The target is methylmalonyl-CoA epimerase from Candidatus Cloacimonadota: MIKGIDHIAIAVQSIEKTAKLFDIYFGLTLDHIERIEKQGIRLATIKIGEMNIELIEPLTRESSVARFLMKRGEGIHHIAFRVKKIEKVLTELKSKGVKIVDREPRKGMKGKKIAFLSPGNVAGMLIELCE

The starting design is a 93-residue minibinder: GYLYYLSYDPESDEVILSVFEDDGDDDDPVDDELVKPLKDYKLSSKDELKSVIKKLGSDAKEQLQFQYNNFLKANVDDGVKKKFRAIGEFLLQ

Co-folded model of the target and the binder:
Amino acid sequence: MIKGIDHIAIAVQSIEKTAKLFDIYFGLTLDHIERIEKQGIRLATIKIGEMNIELIEPLTRESSVARFLMKRGEGIHHIAFRVKKIEKVLTELKSKGVKIVDREPRKGMKGKKIAFLSPGNVAGMLIELCE
Amino acid sequence: GYLYYLSYDPESDEVILSVFEDDGDDDDPVDDELVKPLKDYKLSSKDELKSVIKKLGSDAKEQLQFQYNNFLKANVDDGVKKKFRAIGEFLLQ
């Protein structure tokens, strides 16, 4: 079912300021920055082995990430598990009583399929599945 | 309920207090839908912010105090922090 951790997304007020600290403190540098206008965010990737840290910054107060920052401040937004055959995984999770945010997988970064699980399932965590 | 948010708009160089509907649901993914605020208050002074908070009530004040304290801890440009402090410093108390 789960193949590994694909990424950990961190909600931040400033990608540049936060990425500078990752570089100075840990020697971890940005891979690239991308604007995702439909979601009203900027996204920066820091590659660590086979997984990424994703820094997400709102472009507008209308973004869901802006609302996250309003309610929680800067911090881990979600953890993404890499899966195979995401539709089958979602069906199995539904049969186990897991609450799913997305009715069907949606398109994520680089053409990946993604779906979010409700935070009420596991320790208040927002969990993404990605294929 | 309602969510209250202080933000800085670099295009207009204004601090904005926005009101959003809060459905109480913690299922808030990285969503592709943008949500417009129910109302915006454009603020040029701390007296304007005080007046608006007085109209909105103690729930708004508590939320803005929490956000203001978190914003001061955030990794943002010092110039933006200075602007927020000029309008919202009374929220520290």

The site on the target mixes positive side chains, including Arg61, Arg67 and Lys71, with nonpolar ones such as Met70 and Phe116. All structures and binding outcomes here are computed, not measured. Each mutant is compared with the template, the best design so far. Mutated residues always belong to the binder, and the partners they touch to the target.

Binder Asp26 pairs with Lys71, Pro29 hydrogen-bonds to Ser64 through its backbone, Lys36 grazes Glu62, and Asn75 touches Leu21. Would aspartate 26 to asparagine, proline 29 to valine, lysine 36 to histidine and asparagine 75 to valine tighten or loosen the predicted grip?

Neither, likely, so the template stays. Val29 reaches Arg67, Phe68 and Leu126, and His36 hydrogen-bonds to Glu62, but losing position 26's salt bridge and the Leu21 contact may offset this.

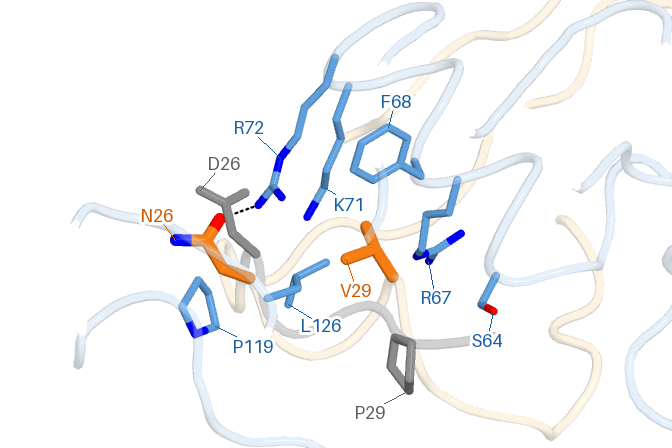
Proline 29 to valine and aspartate 26 to asparagine, overlaid near Phe68 and Lys71, with old side chains gray, new ones orange and target residues blue. Here and below, any dashes link polar atoms that lie close in one sampled model; a bond that most other predictions lack is treated as absent in the text.

Binder Asp40 pairs with Arg61, Gln67 touches Met70, Ala74 meets Gln13 and Glu74, and Asp77 grazes Lys17. Does predicted binding survive aspartate 40 to proline, glutamine 67 to tyrosine, alanine 74 to leucine and aspartate 77 to serine intact?

No, it weakens greatly, and no reliable complex emerges. Proline removes a charge and may distort its strand.

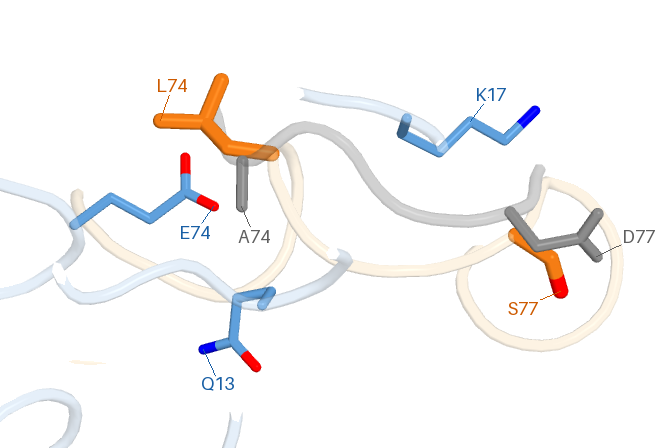
Alanine 74 to leucine and aspartate 77 to serine, laid onto the template's pose near Gln13, Lys17 and Glu74.

Binder Pro29 meets Ser64 and Ala74 meets Gln13 and Glu74, while Glu11 and Gly88 lack steady partners. Are glutamate 11 to aspartate, proline 29 to leucine, alanine 74 to asparagine and glycine 88 to glutamate tolerated without loss of predicted affinity?

Yes, and it even improves greatly, making this the template. Leu29 nestles against Arg67, Phe68 and Leu126, its backbone bonding to His77, while binder Asp22 and Asp26 gain salt bridges to Lys71 and Arg72. Burying leucine plausibly helps, though no mutation is tested alone.

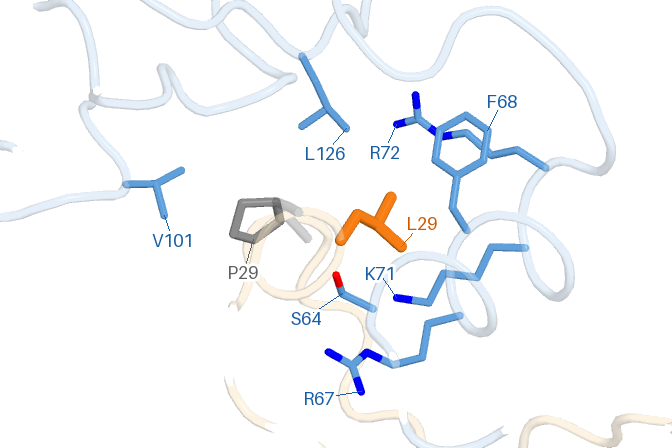
Proline 29 to leucine near Arg67, Phe68 and Leu126.

Binder Phe20 rests on Arg61 and Met70, Leu29 on Phe68 and Leu126; Asp31 bonds to Ser64, and Val76 grazes Lys17. Would phenylalanine 20 to tyrosine, leucine 29 to aspartate, aspartate 31 to threonine and valine 76 to methionine tighten or loosen the modelled grip?

Loosen it sharply. Asp29 pairs with Lys71 and Arg72 but leaves Leu126, suggesting that charge cannot replace nonpolar packing here.

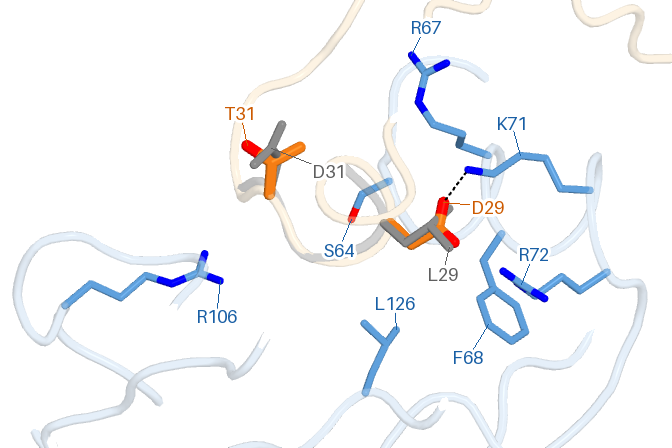
Leucine 29 to aspartate and aspartate 31 to threonine near Ser64, Phe68 and Lys71.

Binder Phe20 covers Met70, Asp22 and Asp28 pair with Lys71, and Phe71 lies against Gln13 and Leu69. Does computed binding survive phenylalanine 20 to tryptophan, aspartate 22 to glutamine, aspartate 28 to lysine and phenylalanine 71 to tyrosine intact?

No, it weakens severely, leaving the binder's placement uncertain. Removing two acids and adding a lysine probably suits this positive surface poorly.

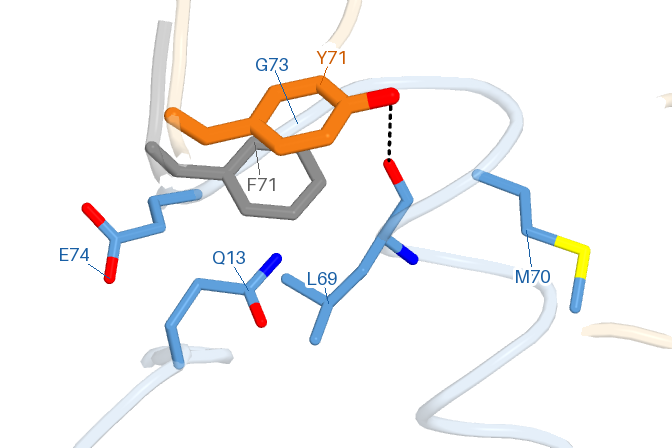
Phenylalanine 71 to tyrosine near Gln13 and Leu69.

Binder Asp31 bonds to Ser64, and Phe71 touches Gln13, Leu69, Gly73 and Glu74; Gln65 and Gly79 have no regular partners. Are aspartate 31 to serine, glutamine 65 to lysine, phenylalanine 71 to isoleucine and glycine 79 to alanine tolerated?

No, predicted affinity is lost. Ser31 keeps the bond, but Ile71 misses Glu74, perhaps for want of a broad ring.

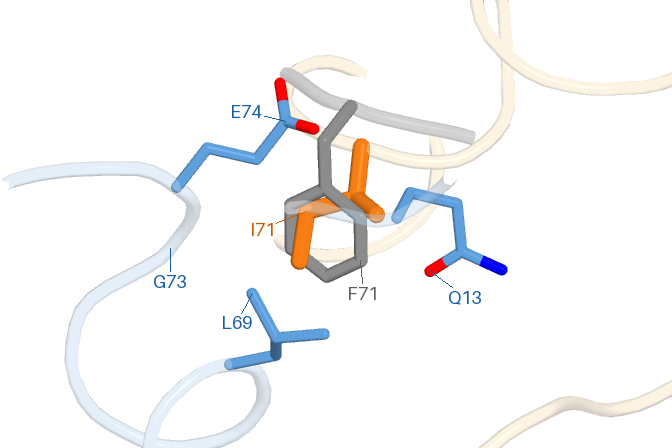
Phenylalanine 71 to isoleucine near Gly73 and Glu74.

Binder Leu3 leans on Met70 and Lys71, Asp22 pairs with Lys71, Asp25 grazes it, and Pro37 skims Arg61 and Glu62. Would leucine 3 to alanine, aspartate 22 to threonine, aspartate 25 to glutamate and proline 37 to alanine tighten or loosen the expected grip?

Loosen it greatly, with no dependable arrangement found. Lost packing and charge around Lys71 may be responsible.

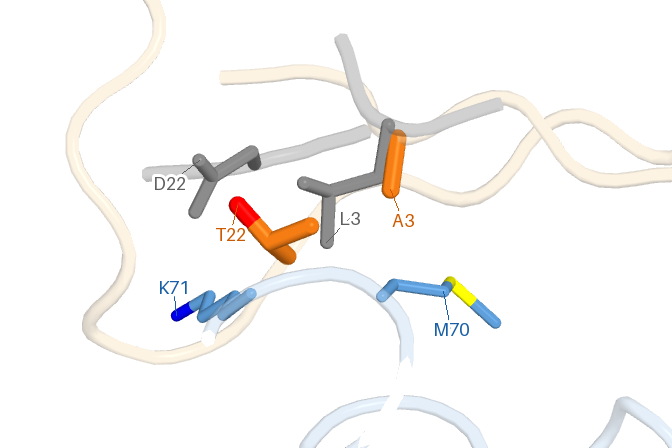
Leucine 3 to alanine and aspartate 22 to threonine, laid onto the template's pose near Met70 and Lys71.

Binder Phe71 and Leu72 both touch Gln13, the ring also covering Leu69, Gly73 and Glu74. Does predicted binding survive phenylalanine 71 to histidine and leucine 72 to threonine intact?

No, it weakens. His71 hydrogen-bonds to Glu74's backbone and Thr72 loses contact, so the polar bond apparently cannot repay the lost packing.

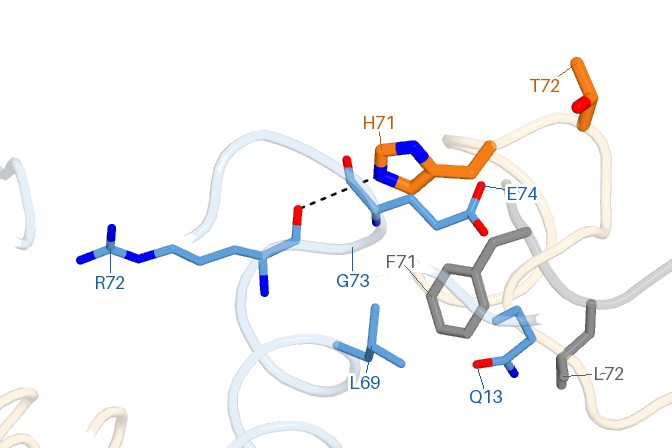
Phenylalanine 71 to histidine and leucine 72 to threonine near Gln13 and Glu74.

Binder Asp31 holds Ser64 through its backbone, while Ser58 has no steady partner. Are aspartate 31 to serine and serine 58 to aspartate tolerated without loss of computed affinity?

Yes, and it even improves, so this mutant becomes the template. Ser31 keeps the same bond and Asp58 makes no lasting contact, leaving the gain unexplained.

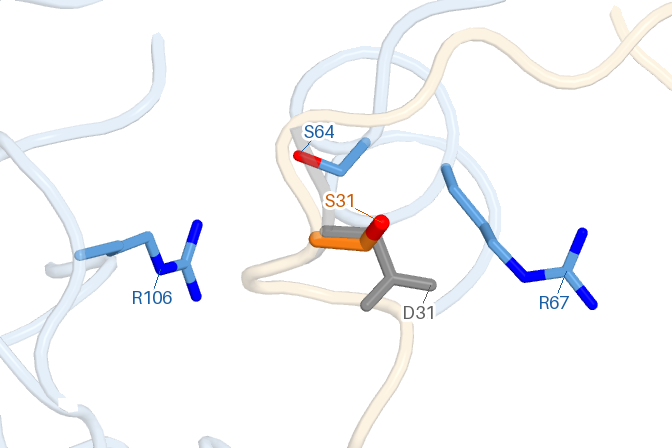
Aspartate 31 to serine near Ser64, Arg67 and Arg106.

Binder Ser18 hydrogen-bonds to Arg61, and Val30 sits against Val101, Phe116 and Leu126. Would serine 18 to glutamine and valine 30 to tyrosine tighten or loosen the predicted grip?

Loosen it drastically, and the binder cannot be placed reliably. Both replacements are larger and may crowd the interface.

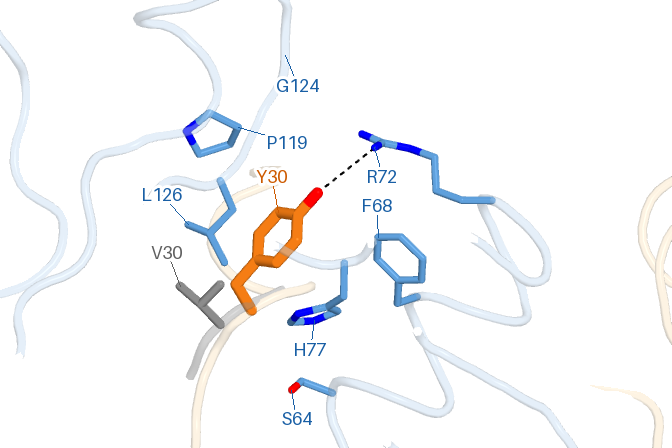
Valine 30 to tyrosine near Phe68, Pro119 and Leu126.

Binder Leu3 touches Arg67, Met70 and Lys71, while Pro37 skims Arg61 and Glu62. Does modelled binding survive leucine 3 to tyrosine and proline 37 to glutamate intact?

No, it weakens greatly. Tyr3 loses Lys71, and Glu37 pairs with Arg61 but approaches the negative Glu62. Disturbed packing and repulsion could both contribute.

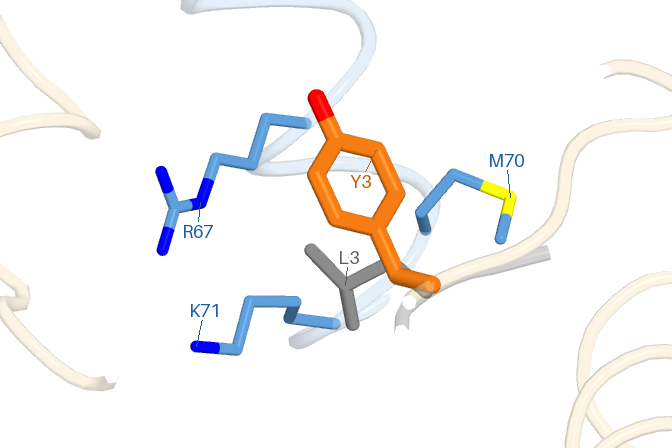
Leucine 3 to tyrosine near Arg67, Met70 and Lys71.

Binder Phe20 covers Arg61 and Met70, and Asp28 bridges Arg67 and Lys71. Are phenylalanine 20 to glutamate and aspartate 28 to glutamate tolerated?

No, much predicted affinity is lost. Glu20 pairs with Arg67 but gives up the ring's packing, and Glu28 loses its salt bridges. Shape and reach seem to matter alongside charge.

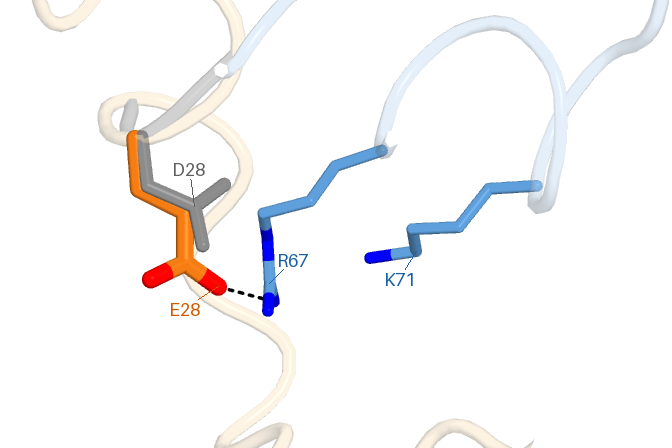
Aspartate 28 to glutamate near Arg67 and Lys71.

Binder Leu29 touches Arg67, Phe68, Arg72 and Leu126, Ser31 bonds to Ser64, Gln67 grazes Met70, and Val76 grazes Lys17. Would leucine 29 to valine, serine 31 to lysine, glutamine 67 to phenylalanine and valine 76 to leucine tighten or loosen the computed grip?

Loosen it sharply. Val29 misses Arg72, and binder Asp26 loses its salt bridges. The shorter side chain or the added positive charge may be responsible.

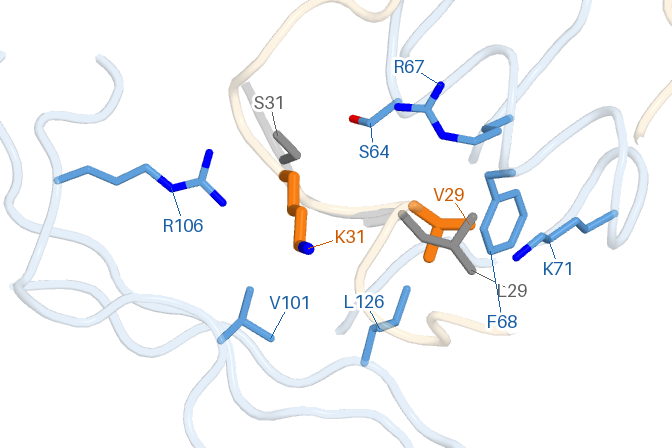
Leucine 29 to valine and serine 31 to lysine near Ser64, Phe68 and Leu126.

Binder Leu34 lies against Gln39, Glu62 and Ser63, and Asp40 pairs with Arg61. Does predicted binding survive leucine 34 to tyrosine and aspartate 40 to tryptophan intact?

No, it weakens. Tyr34 hydrogen-bonds to the backbones of Glu37 and Gly40, but Trp40 only brushes Arg61. The lost salt bridge may outweigh the gains.

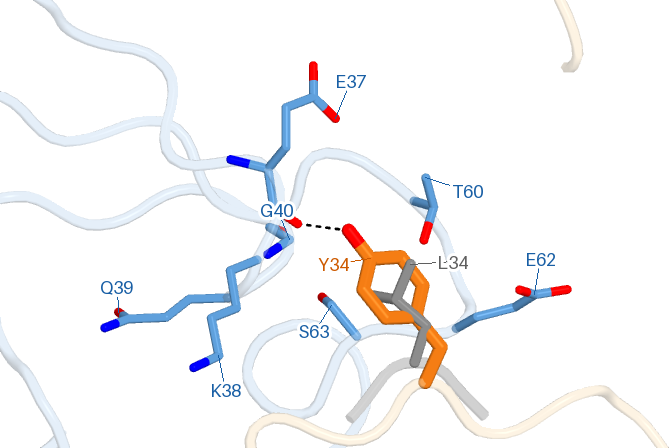
Leucine 34 to tyrosine near Glu37, Gly40 and Glu62.

Binder Asp27 pairs with Lys99 and bonds to Ser118, while Leu29 lies against Phe68 and Leu126 and bonds to His77. Are aspartate 27 to glutamate and leucine 29 to proline tolerated?

No, expected affinity falls steeply. Glu27 disengages and Pro29 retains only Leu126. Glutamate may be too long, and proline lacks the backbone hydrogen probably needed for His77.

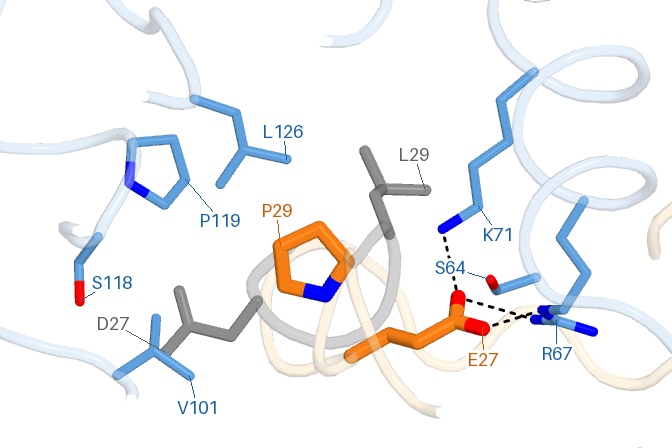
Leucine 29 to proline and aspartate 27 to glutamate near Ser118 and Leu126.

Binder Leu3 spans Arg67, Met70 and Lys71, and Gln67 grazes Met70. Would leucine 3 to phenylalanine and glutamine 67 to tryptophan tighten or loosen the modelled grip?

Loosen it greatly. Trp67 settles against Leu69 and Met70, but Phe3 loses Lys71 and binder Asp28 no longer pairs with it. The rings may displace their neighbors.

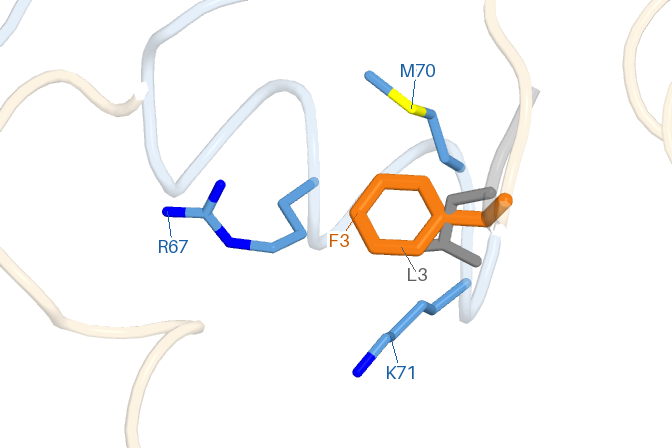
Leucine 3 to phenylalanine near Arg67, Met70 and Lys71.

Binder Asp26 bridges Lys71 and Arg72, and Asn75 touches Gln13, Ser14 and Lys17. Does computed binding survive aspartate 26 to glutamine and asparagine 75 to threonine intact?

No, it weakens. Gln26 hydrogen-bonds to Arg72, probably a poor substitute for salt bridges, and Thr75 keeps only Gln13.

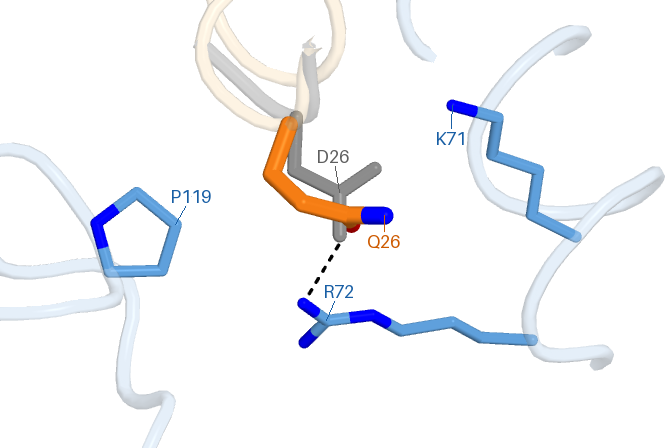
Aspartate 26 to glutamine near Lys71, Arg72 and Pro119.

Binder Asp27 pairs with Lys99, Val30 meets Val101 and Phe116, Ser31 bonds to Ser64, and Leu34 touches Glu62. Are aspartate 27 to leucine, valine 30 to phenylalanine, serine 31 to aspartate and leucine 34 to glutamate tolerated?

No, predicted affinity drops sharply. Leu27 disengages, Phe30 shifts toward Pro119, and Glu34 faces Glu62, suggesting both poor fit and repulsion.

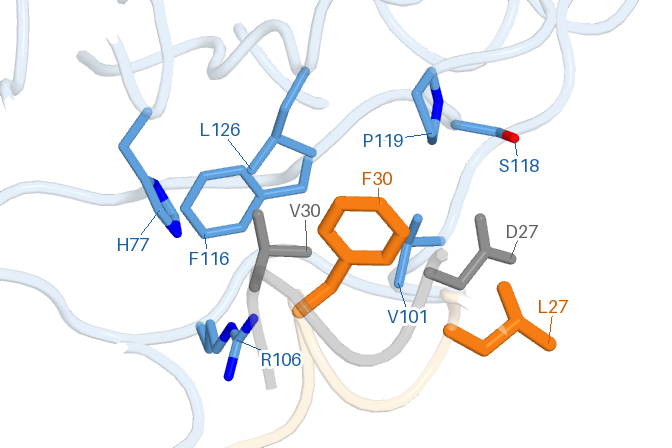
Valine 30 to phenylalanine and aspartate 27 to leucine near Val101, Phe116 and Pro119.

Binder Ser7 grazes Arg61, Asp27 pairs with Lys99, Leu29 meets Phe68 and Leu126, and Leu34 touches Glu62. Would serine 7 to tyrosine, aspartate 27 to glutamate, leucine 29 to histidine and leucine 34 to aspartate tighten or loosen the predicted grip?

Loosen it greatly. Tyr7 hydrogen-bonds to Arg61, but Glu27 loses Lys99, His29 leaves Leu126, and Asp34 probably repels Glu62.

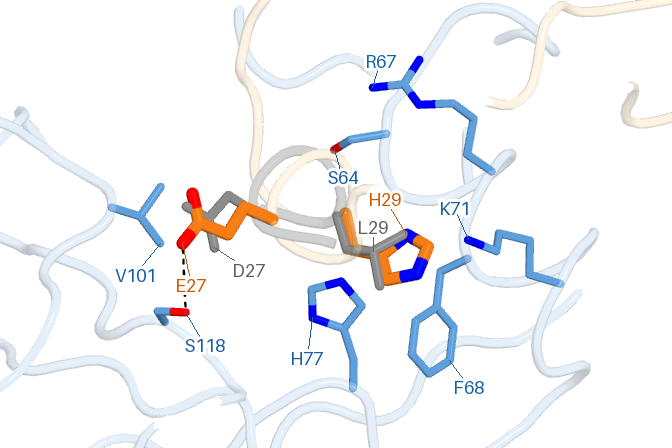
Leucine 29 to histidine and aspartate 27 to glutamate near Phe68, His77 and Ser118.

The best design, predicted to bind far better than the start, carries Asp11, Leu29, Ser31, Asp58, Asn74 and Glu88: GYLYYLSYDPDSDEVILSVFEDDGDDDDLVSDELVKPLKDYKLSSKDELKSVIKKLGDDAKEQLQFQYNNFLKNNVDDGVKKKFRAIEEFLLQ

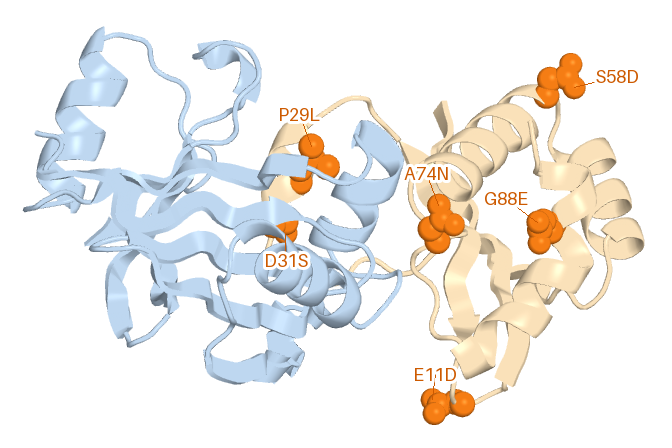
The final complex, with the target pale blue, the binder pale orange and side chains that differ from the start as orange spheres.

Because mutations come in groups, lessons about single positions are inferences. The predictions favor a nonpolar center on the binder: leucine at 29 against Phe68 and Leu126, and compact valine at 30 against Val101 and Phe116. Around it they favor aspartates at 22, 26, 27, 28 and 40, facing the target's Arg61, Arg67, Lys71, Arg72 and Lys99. Binder Leu3 and Phe20 cover Met70, Phe71 and Leu72 cover Gln13, and Leu34 lies beside Glu62.

They disfavor mutants that neutralize or lengthen those aspartates, put rings at 3 or 30, shorten position 29 or make it polar, replace the phenylalanines at 20 or 71, or bring an acid close to the target's Glu62.